# Shaping a minibinder against LptE

A phenylalanine stands out from a strand of the target, with leucine and valine beside it and several arginines around them. This site belongs to LptE, a lipopolysaccharide assembly lipoprotein from Rhodospirillales. All structures and binding effects described here were predicted, and none was measured.

Target sequence: MLLRLAPVLLLALAGCGWEPLYARPAPDPTSGGVSAKLATIAIDPIDPTTSLDPLTGNQRSPYDSRAAQLLQNHLRDGLNPYGPPSAAAYHLGIKLRDSLFRAAALGNGDSTRDDLLMVARYQLTNEKGDVVFQDEARVITSYDVLNEPFSDLQSHNDALQRAVEQLAEAIQTRLAVYLEK

Starting binder, 71 residues: DALRFFLELAFDDEDIEELEEAFKEFFRLYREKYGASEEEFMSYLVQAFMKAPSTEEFYRRMREALEELRQ

The predicted pose of the binder on its target:
């Protein structure tokens, strides 16, 4: 009887795992397959969400969303490096939320750390307006709080950029997997 | 406020007042049992949210944990 099914199954599952961890080639609308499909995605303007302002606490500002701008720029660089598609087959819509929390789990009584949690909820719609795919990506990044306003602002901005980069990569990877079907 | 902002982020719902009331009770019981600060409770929630495969599963696990504390 076939008691060796697990090795064969693992080989089949590992097919996608042979891709390098390096950045994928830029989507090219003139190539075939997934690369061509990715290049047909038009990125809709990201609706800015309010976030905690670390200088003002819980105050929200719907007009000041650096995270949304950064995420849009990263996605444009990754999906549309040759400019937006002239005839979009898909539209990518994203709702971005973030929050800042003190990271008590790190346990150091003399230092404080902040965790920046970001959640991107996104959907892919076709030309008819049907939602054909939707998912969410979650990222947490942390930074030390030094209680020096300029240094703390720079640390927060660095954490924000790291979080946005991770979200953009997660979204692009999931879209590529979906379009491979 | 930190709890409310978290719940708005985690549950993308228009009306979170029932969730907020339930999670405030969760914090009260959690603090009574473990002596935890608000920061420790928020860290617990964030870690549980990040570990859960979906928001539905996160909520189910938190409801179960709350019910265990109510015993």
């Amino acid at each position: 009887m076939l008691l060796r099914l697990a090795p064969v199954l693992l080989l089949a599952l590992a097919g996608c795992g042979w891709e390098p961890l390096y950045a994928r080639p830029a989507p090219d609308p003139t190539s075939g397959g997934v690369s061509a499909k990715l290049a047909t995605i038009a990125i809709d303007p990201i609706d800015p969400t309010t976030s905690l302002d670390p200088l003002t606490g819980n105050q929200r500002s719907p007009y000041d969303s650096r995270a949304a701008q950064l995420l849009q720029n990263h996605l444009r660089d990754g999906l549309n490096p040759y400019g937006p598609p002239s005839a979009a087959a898909y539209h990518l819509g994203i709702k971005l939320r973030d929050s800042l929390f003190r990271a008590a789990a790190l346990g150091n009584g003399d230092s404080t750390r902040d965790d920046l949690l970001m959640v991107a909820r996104y959907q892919l719609t076709n030309e008819k307006g049907d939602v054909v795919f939707q998912d969410e990506a979650r990222v947490i990044t942390s930074y030390d709080v030094l209680n020096e306003p300029f240094s703390d602002l720079q640390s927060h901005n660095d954490a924000l950029q790291r979080a946005v980069e991770q979200l953009a990569e997660a979204i692009q990877t999931r879209l590529a997997v979906y379009l491979e079907k | 406020d930190a709890l409310r902002f978290f719940l708005e982020l985690a549950f993308d719902d228009e009306d979170i007042e029932e969730l907020e009331e339930a999670f405030k009770e969760f914090f009260r019981l959690y603090r009574e049992k473990y002596g935890a600060s608000e920061e420790e409770f928020m860290s617990y929630l964030v870690q549980a949210f990040m570990k859960a495969p979906s928001t539905e599963e996160f909520y189910r696990r938190m409801r179960e944990a709350l019910e265990e504390l109510r015993q």

The starting binder met the target mainly through helices 1 and 3. Its Phe6, Met42 and Val46 gathered around target Phe101, while its Leu9 and Phe49 covered target Leu117 and Val119. Each candidate was made from the baseline, meaning the best design so far, and compared with it. Changes were always to binder residues.

## Candidate 1

Glu8 to Lys and Leu9 to Met altered helix 1. Glu8 had grazed target Arg97, and Leu9 had lain across target Arg97, Asp98, Ser99, Leu117 and Val119. Predicted binding was weaker. Lys8 gained a hydrogen bond to target Asn58, but Met9 lost Asp98. Methionine may have fitted less snugly than a branched side chain, or lysine may have been unwelcome near arginine.

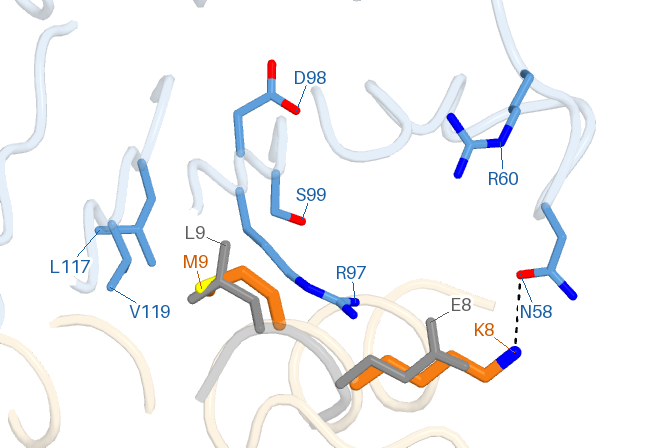
Leu9 to Met and Glu8 to Lys near target Asn58, Arg97 and Asp98, with old side chains gray, new ones orange and target residues blue. In every panel, a dashed line is a polar contact in that particular model; the text follows the consensus of the predictions, so the two can differ.

## Candidate 2

In helix 3, Glu39 to Ser accompanied Gln47 to Lys. Glu39 had rested against target Arg102, whereas Gln47 had no lasting contact. Computed binding went down. Ser39 hardly reached Arg102 and Lys47 found no partner, suggesting that the cost lay in removing an acid from beside the arginine.

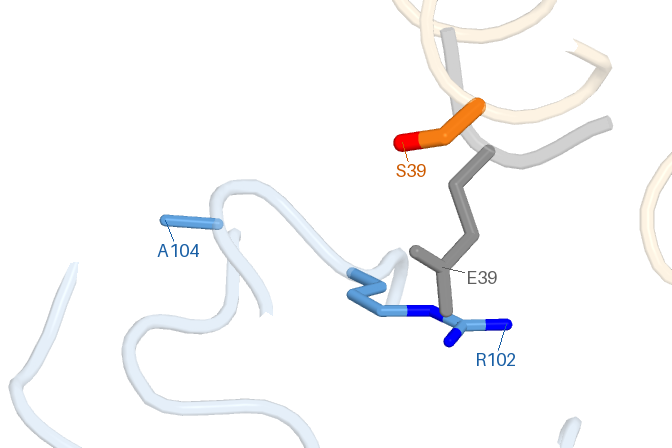
Glu39 to Ser beside target Arg102 and Ala104.

## Candidate 3

Phe6 to Tyr came with Ala10 to Pro. Phe6 had contacted target Phe101 and Leu117, and the backbone of Ala10 had hydrogen-bonded to target Arg121. The candidate ranked far lower and could not be placed reliably on the target. Proline may have distorted the end of helix 1, and the tyrosine hydroxyl may have suited its nonpolar surroundings poorly.

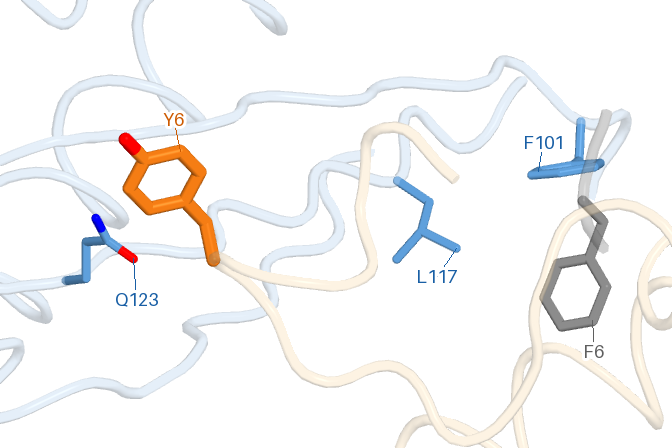
Phe6 to Tyr, laid onto the earlier pose, with target Phe101 and Leu117.

## Candidate 4

Asp12 to Ser and Ala52 to Leu both fell in loops. Asp12 had formed a salt bridge with target Lys95, and the Ala52 backbone had hydrogen-bonded to target Arg138. The pair was predicted to be strongly deleterious. No dependable bound structure emerged, so the lost charge and the added bulk remained only possible causes.

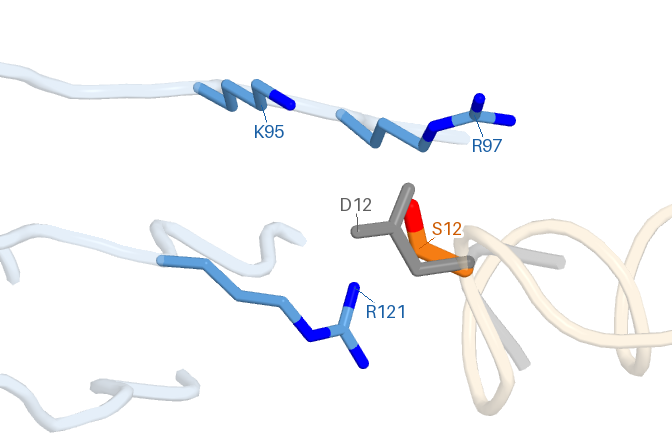
Asp12 to Ser with target Lys95, Arg97 and Arg121.

## Candidate 5

Glu8 to Ala and Glu40 to Arg replaced acids that had, respectively, brushed target Arg97 and leaned on target Ala104. Computed binding stayed about level, and the baseline was kept. Ala8 and Arg40 touched those partners only lightly, and binder Met50 lost target Leu117. Neither acid appeared essential at this stage.

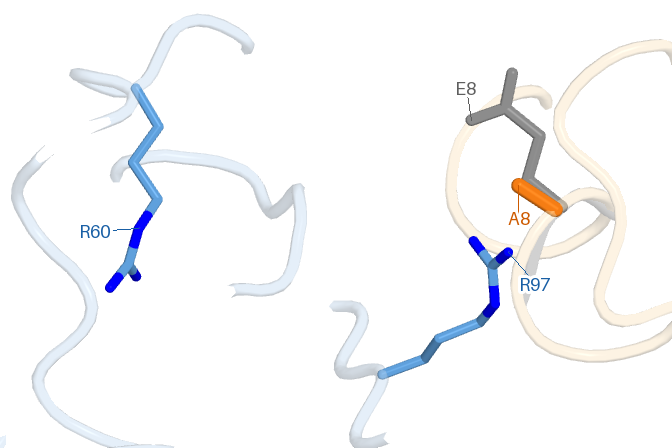
Glu8 to Ala near target Arg60 and Arg97.

## Candidate 6

This candidate combined Asp1 to Glu, Ala10 to Asp, Asp12 to Glu and Ser43 to Ala. Asp1 had been free of the target, Ala10 and Asp12 had engaged target Arg121, and Ser43 had skimmed target Ala104. Predicted binding was much weaker.

The binder shifted, losing both the backbone bond from position 10 and the salt bridge to target Lys95. A charge at position 10 or a longer acid at 12 may have upset the fit where helix 1 ends.

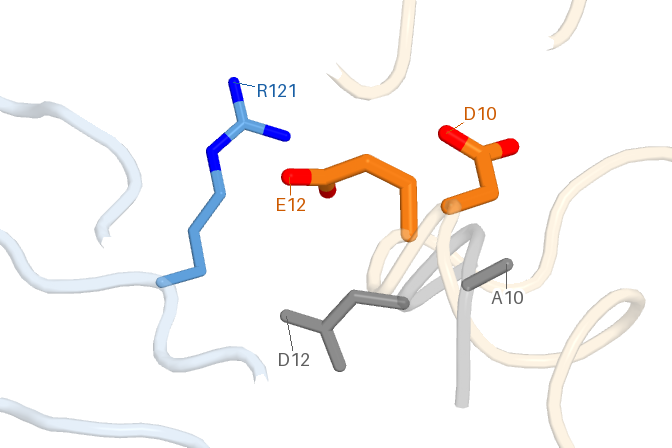
Asp12 to Glu and Ala10 to Asp near target Arg121, with the old binder laid onto the new pose.

## Candidate 7

Phe5 to Arg, Leu9 to Val, Val46 to Ile and Thr55 to Pro came together. On the target, Phe5 had touched Leu52, Leu9 the strands around Val119, Val46 Phe101, and Thr55 the fringes of Arg121, Glu136 and Arg138. The candidate ranked higher and became the baseline.

Arg5 hydrogen-bonded to the backbone of target Asp98, and Val9 kept most of leucine's partners. Ile46 reached target Ile140 as well as Phe101, while Pro55 settled against Glu136. The new polar bond and wider packing plausibly helped, although no single change could be credited.

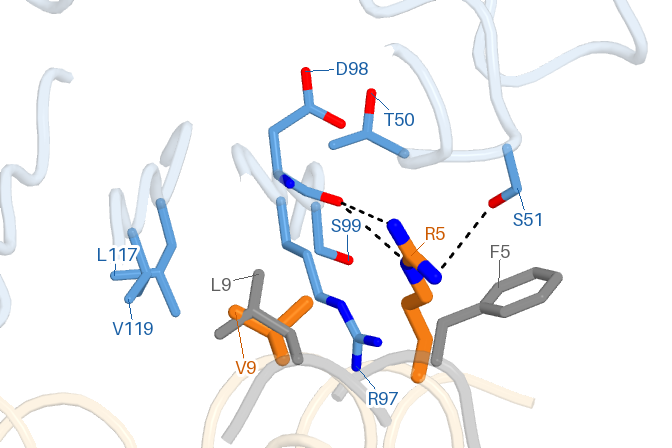
Leu9 to Val and Phe5 to Arg with target Asp98, Ser99, Leu117 and Val119.

## Candidate 8

The changes were Ala2 to Gly, Phe6 to Met, Asp12 to Ser and Ile46 to Leu. Phe6, Ile46 and, faintly, Ala2 had touched target Phe101, while Asp12 had paired with target Lys95 and Arg97. Computed binding went down sharply.

Met6 lost target Leu117, Leu46 traded Phe101 for Leu117, and Ser12 made no salt bridges. Poorer packing and the missing charge probably added up, and glycine may have loosened the helix.

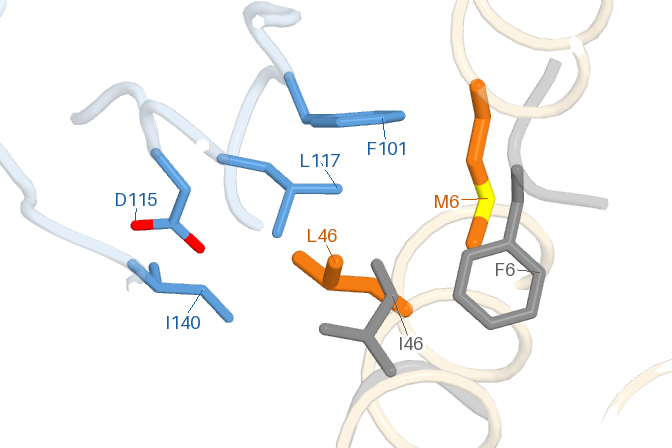
Ile46 to Leu and Phe6 to Met with target Phe101, Leu117 and Ile140.

## Candidate 9

Arg5 to Met, Ala10 to Glu, Phe49 to Pro and Pro55 to Ile were made at once. Arg5, Ala10 and Pro55 had engaged target Asp98, Arg121 and Glu136, respectively, and Phe49 had covered target Leu117, Val119 and Arg138. The set was predicted to be highly deleterious, with no trustworthy pose. Proline at 49 was a likely contributor, since it removed a large ring and could disrupt helix 3.

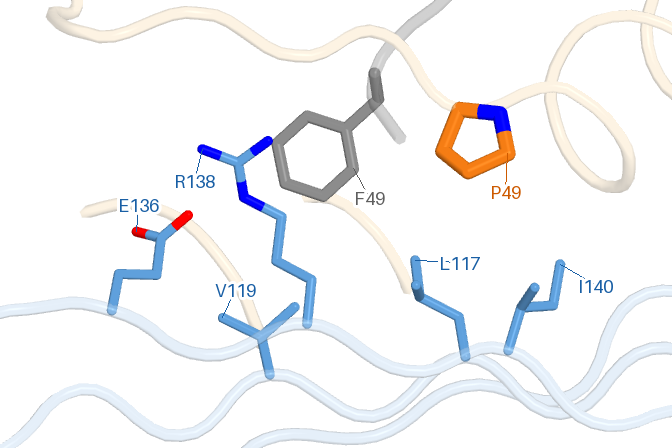
Phe49 to Pro, laid onto the earlier pose, with target Leu117, Val119 and Arg138.

## Candidate 10

Phe11 to Met, Phe49 to Tyr, Ser54 to Leu and Pro55 to Arg followed. Phe11 and Ser54 had only brushed the target, Phe49 had spanned its Leu117, Val119 and Arg138, and Pro55 had met its Glu136. The predicted effect was neutral, so the baseline stood.

Tyr49 gained hydrogen bonds to Glu136 and Arg138 but lost Leu117. Arg55 formed a salt bridge with Glu136 while approaching the like charge of target Arg121. These gains and costs may have cancelled.

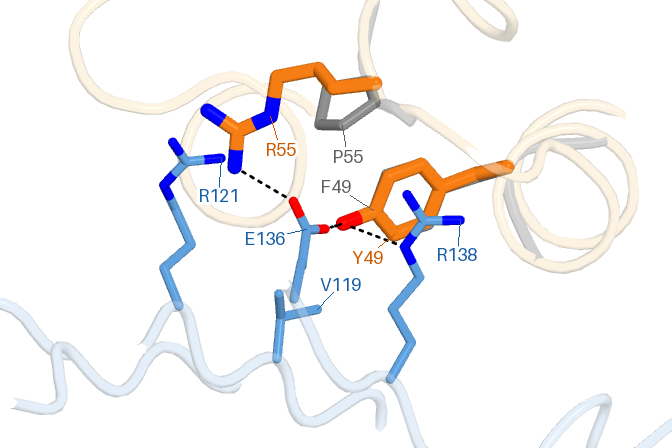
Phe49 to Tyr and Pro55 to Arg near target Arg121, Glu136 and Arg138, with the old binder laid onto the new pose.

## Candidate 11

Arg5 to Gln was paired with Phe49 to Ile. Arg5 had contacted target Asp98 and Ser99, and Phe49 had sat over target Leu117, Val119 and Arg138. Predicted binding was far weaker, and the bound arrangement became uncertain. Glutamine may have lacked arginine's reach, and isoleucine the breadth of an aromatic ring.

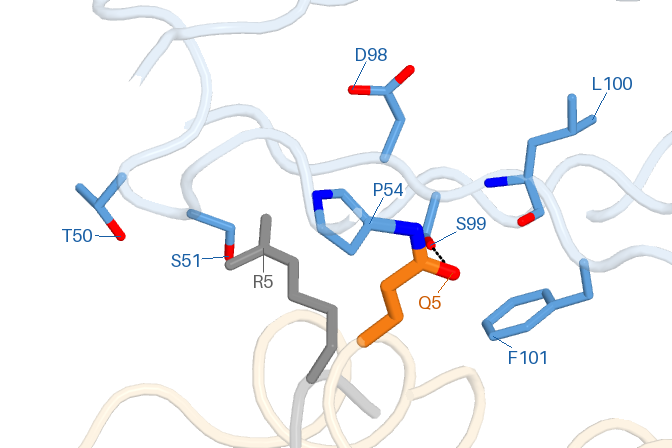
Arg5 to Gln with target Asp98, Ser99 and Leu100.

## Candidate 12

Glu8 to Gln was paired with Pro55 to Arg. Glu8 had no persistent partner in this baseline, and Pro55 had rested on target Glu136. Computed binding went up, and both changes were carried forward.

Gln8 lay against target Leu52 and bonded through its backbone to target Arg97. Binder Arg5 moved its hydrogen bonding to target Ser99 and the Leu100 backbone. Arg55 lay along target Arg121 despite their like charges. Because Arg55 and the Arg5 rearrangement had also appeared in the neutral candidate 10, Gln8 was a plausible, though unproven, source of the gain.

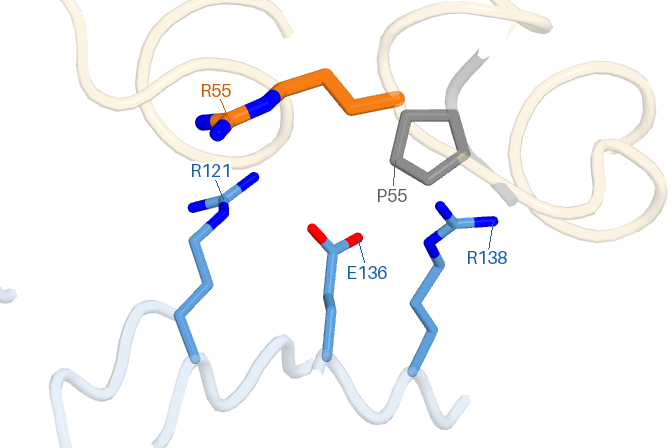
Pro55 to Arg with target Arg121, Glu136 and Arg138.

## Candidate 13

Phe6 to Tyr, Ile46 to Leu, Gln47 to Asp and Met50 to Gln were combined. Phe6 and Ile46 had flanked target Phe101, Gln47 had been unengaged, and Met50 had stretched over target Arg138, Val139 and Ile140. This candidate ranked much lower and gave no reliable complex. Polar groups at positions 6 and 50 may have been costly to bury.

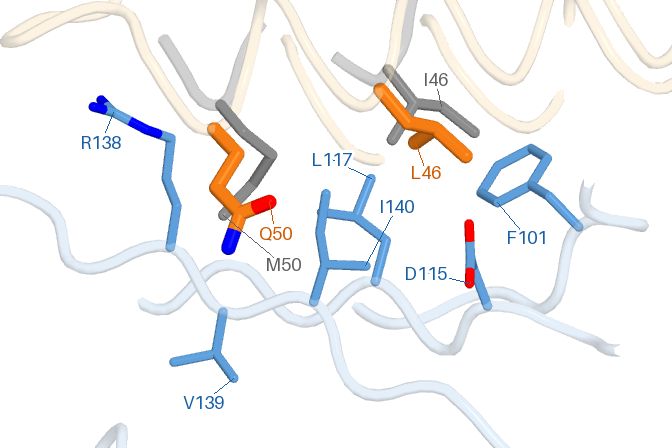
Ile46 to Leu and Met50 to Gln with target Phe101, Arg138, Val139 and Ile140.

## Candidate 14

Here the changes were Arg5 to Phe, Ala10 to Met, Glu39 to Gln and Phe49 to Leu. On the target, Arg5 had bonded to Ser99 and Leu100, Glu39 had met Arg102, and Phe49 had covered Leu117, Val119 and Arg138. Ala10 by then had no regular contact. Computed binding fell steeply.

Phe5 lost arginine's hydrogen bonds, and Leu49 kept only Arg138. Met10 reached Leu117 and Val119, and Gln39 bonded to the target backbone at Arg102 and Ala103, but these additions apparently could not offset the losses.

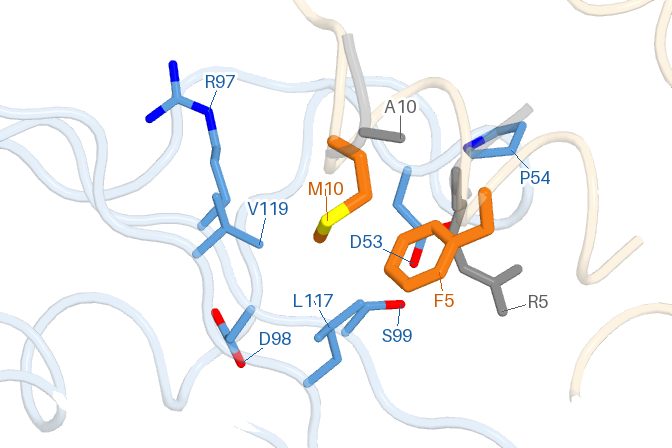
Arg5 to Phe and Ala10 to Met with target Asp53, Ser99, Leu117 and Val119.

## Candidate 15

Glu39 to Asp and Met42 to Val shortened side chains that had contacted target Arg102 and Phe101, respectively. Predicted binding was stronger, making this the baseline. Both residues kept their partners, so those contacts did not explain the gain. Shorter side chains may have given up less freedom of movement on binding.

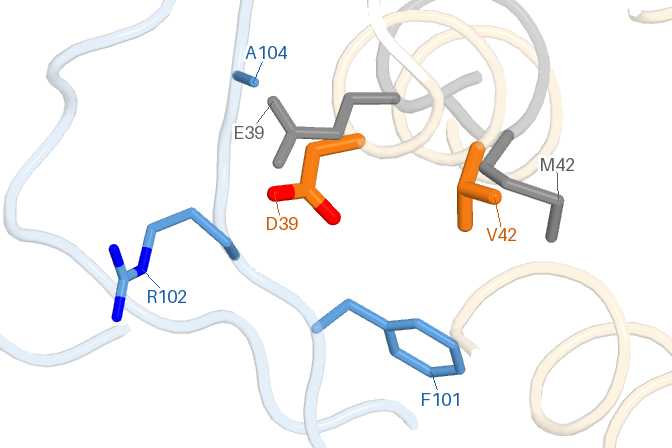
Glu39 to Asp and Met42 to Val with target Phe101, Arg102 and Ala104.

## Candidate 16

Phe6 to Leu came with Ala36 to Trp. Phe6 had bridged target Phe101 and Leu117, and Ala36, in a loop, had grazed target Leu106. The candidate ranked lower. Leu6 retained only Phe101, and Trp36 made no lasting contact. Leucine was probably too small to span the patch.

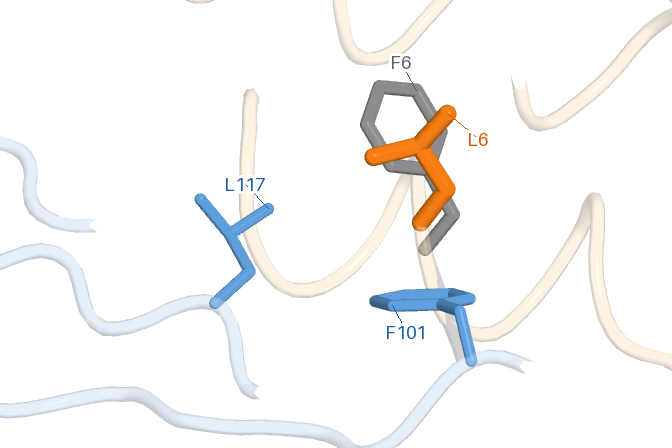
Phe6 to Leu with target Phe101 and Leu117.

## What this target wants

Candidate 15 was the best design overall, ranking far higher than the start and giving a confidently predicted interface. It carried Arg5, Gln8, Val9, Asp39, Val42, Ile46 and Arg55.

Final sequence: DALRRFLQVAFDDEDIEELEEAFKEFFRLYREKYGASEDEFVSYLIQAFMKAPSREEFYRRMREALEELRQ

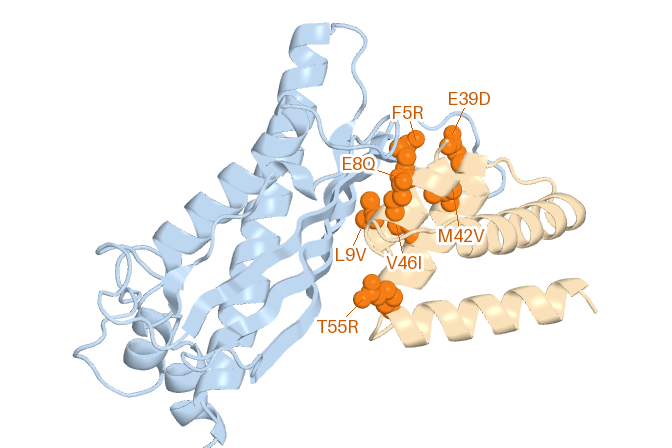
The final complex, with the target pale blue, the binder pale orange and side chains that differ from the start as orange spheres.

The predictions favored a nonpolar center over target Phe101, Leu117 and Val119. It was built from phenylalanines at binder positions 6 and 49 and compact, branched side chains at 9, 42 and 46, with Met50 along target Arg138 and Val139. Tyrosine was tolerated at 49 in one combination.

Around that center, they favored arginine at binder position 5 for hydrogen bonds to a target strand, glutamine at 8 beside target Leu52, and aspartates at 12 and 39, which finished next to target Arg121 and Arg102. The binder backbone at 49 and 52 held target Arg138.

The predictions argued against replacing Phe6, removing the ring at 49, removing the acid at 12 or 39, and putting proline at 10 or 49. Since every candidate carried several changes, these preferences were inferred from combinations and never tested singly.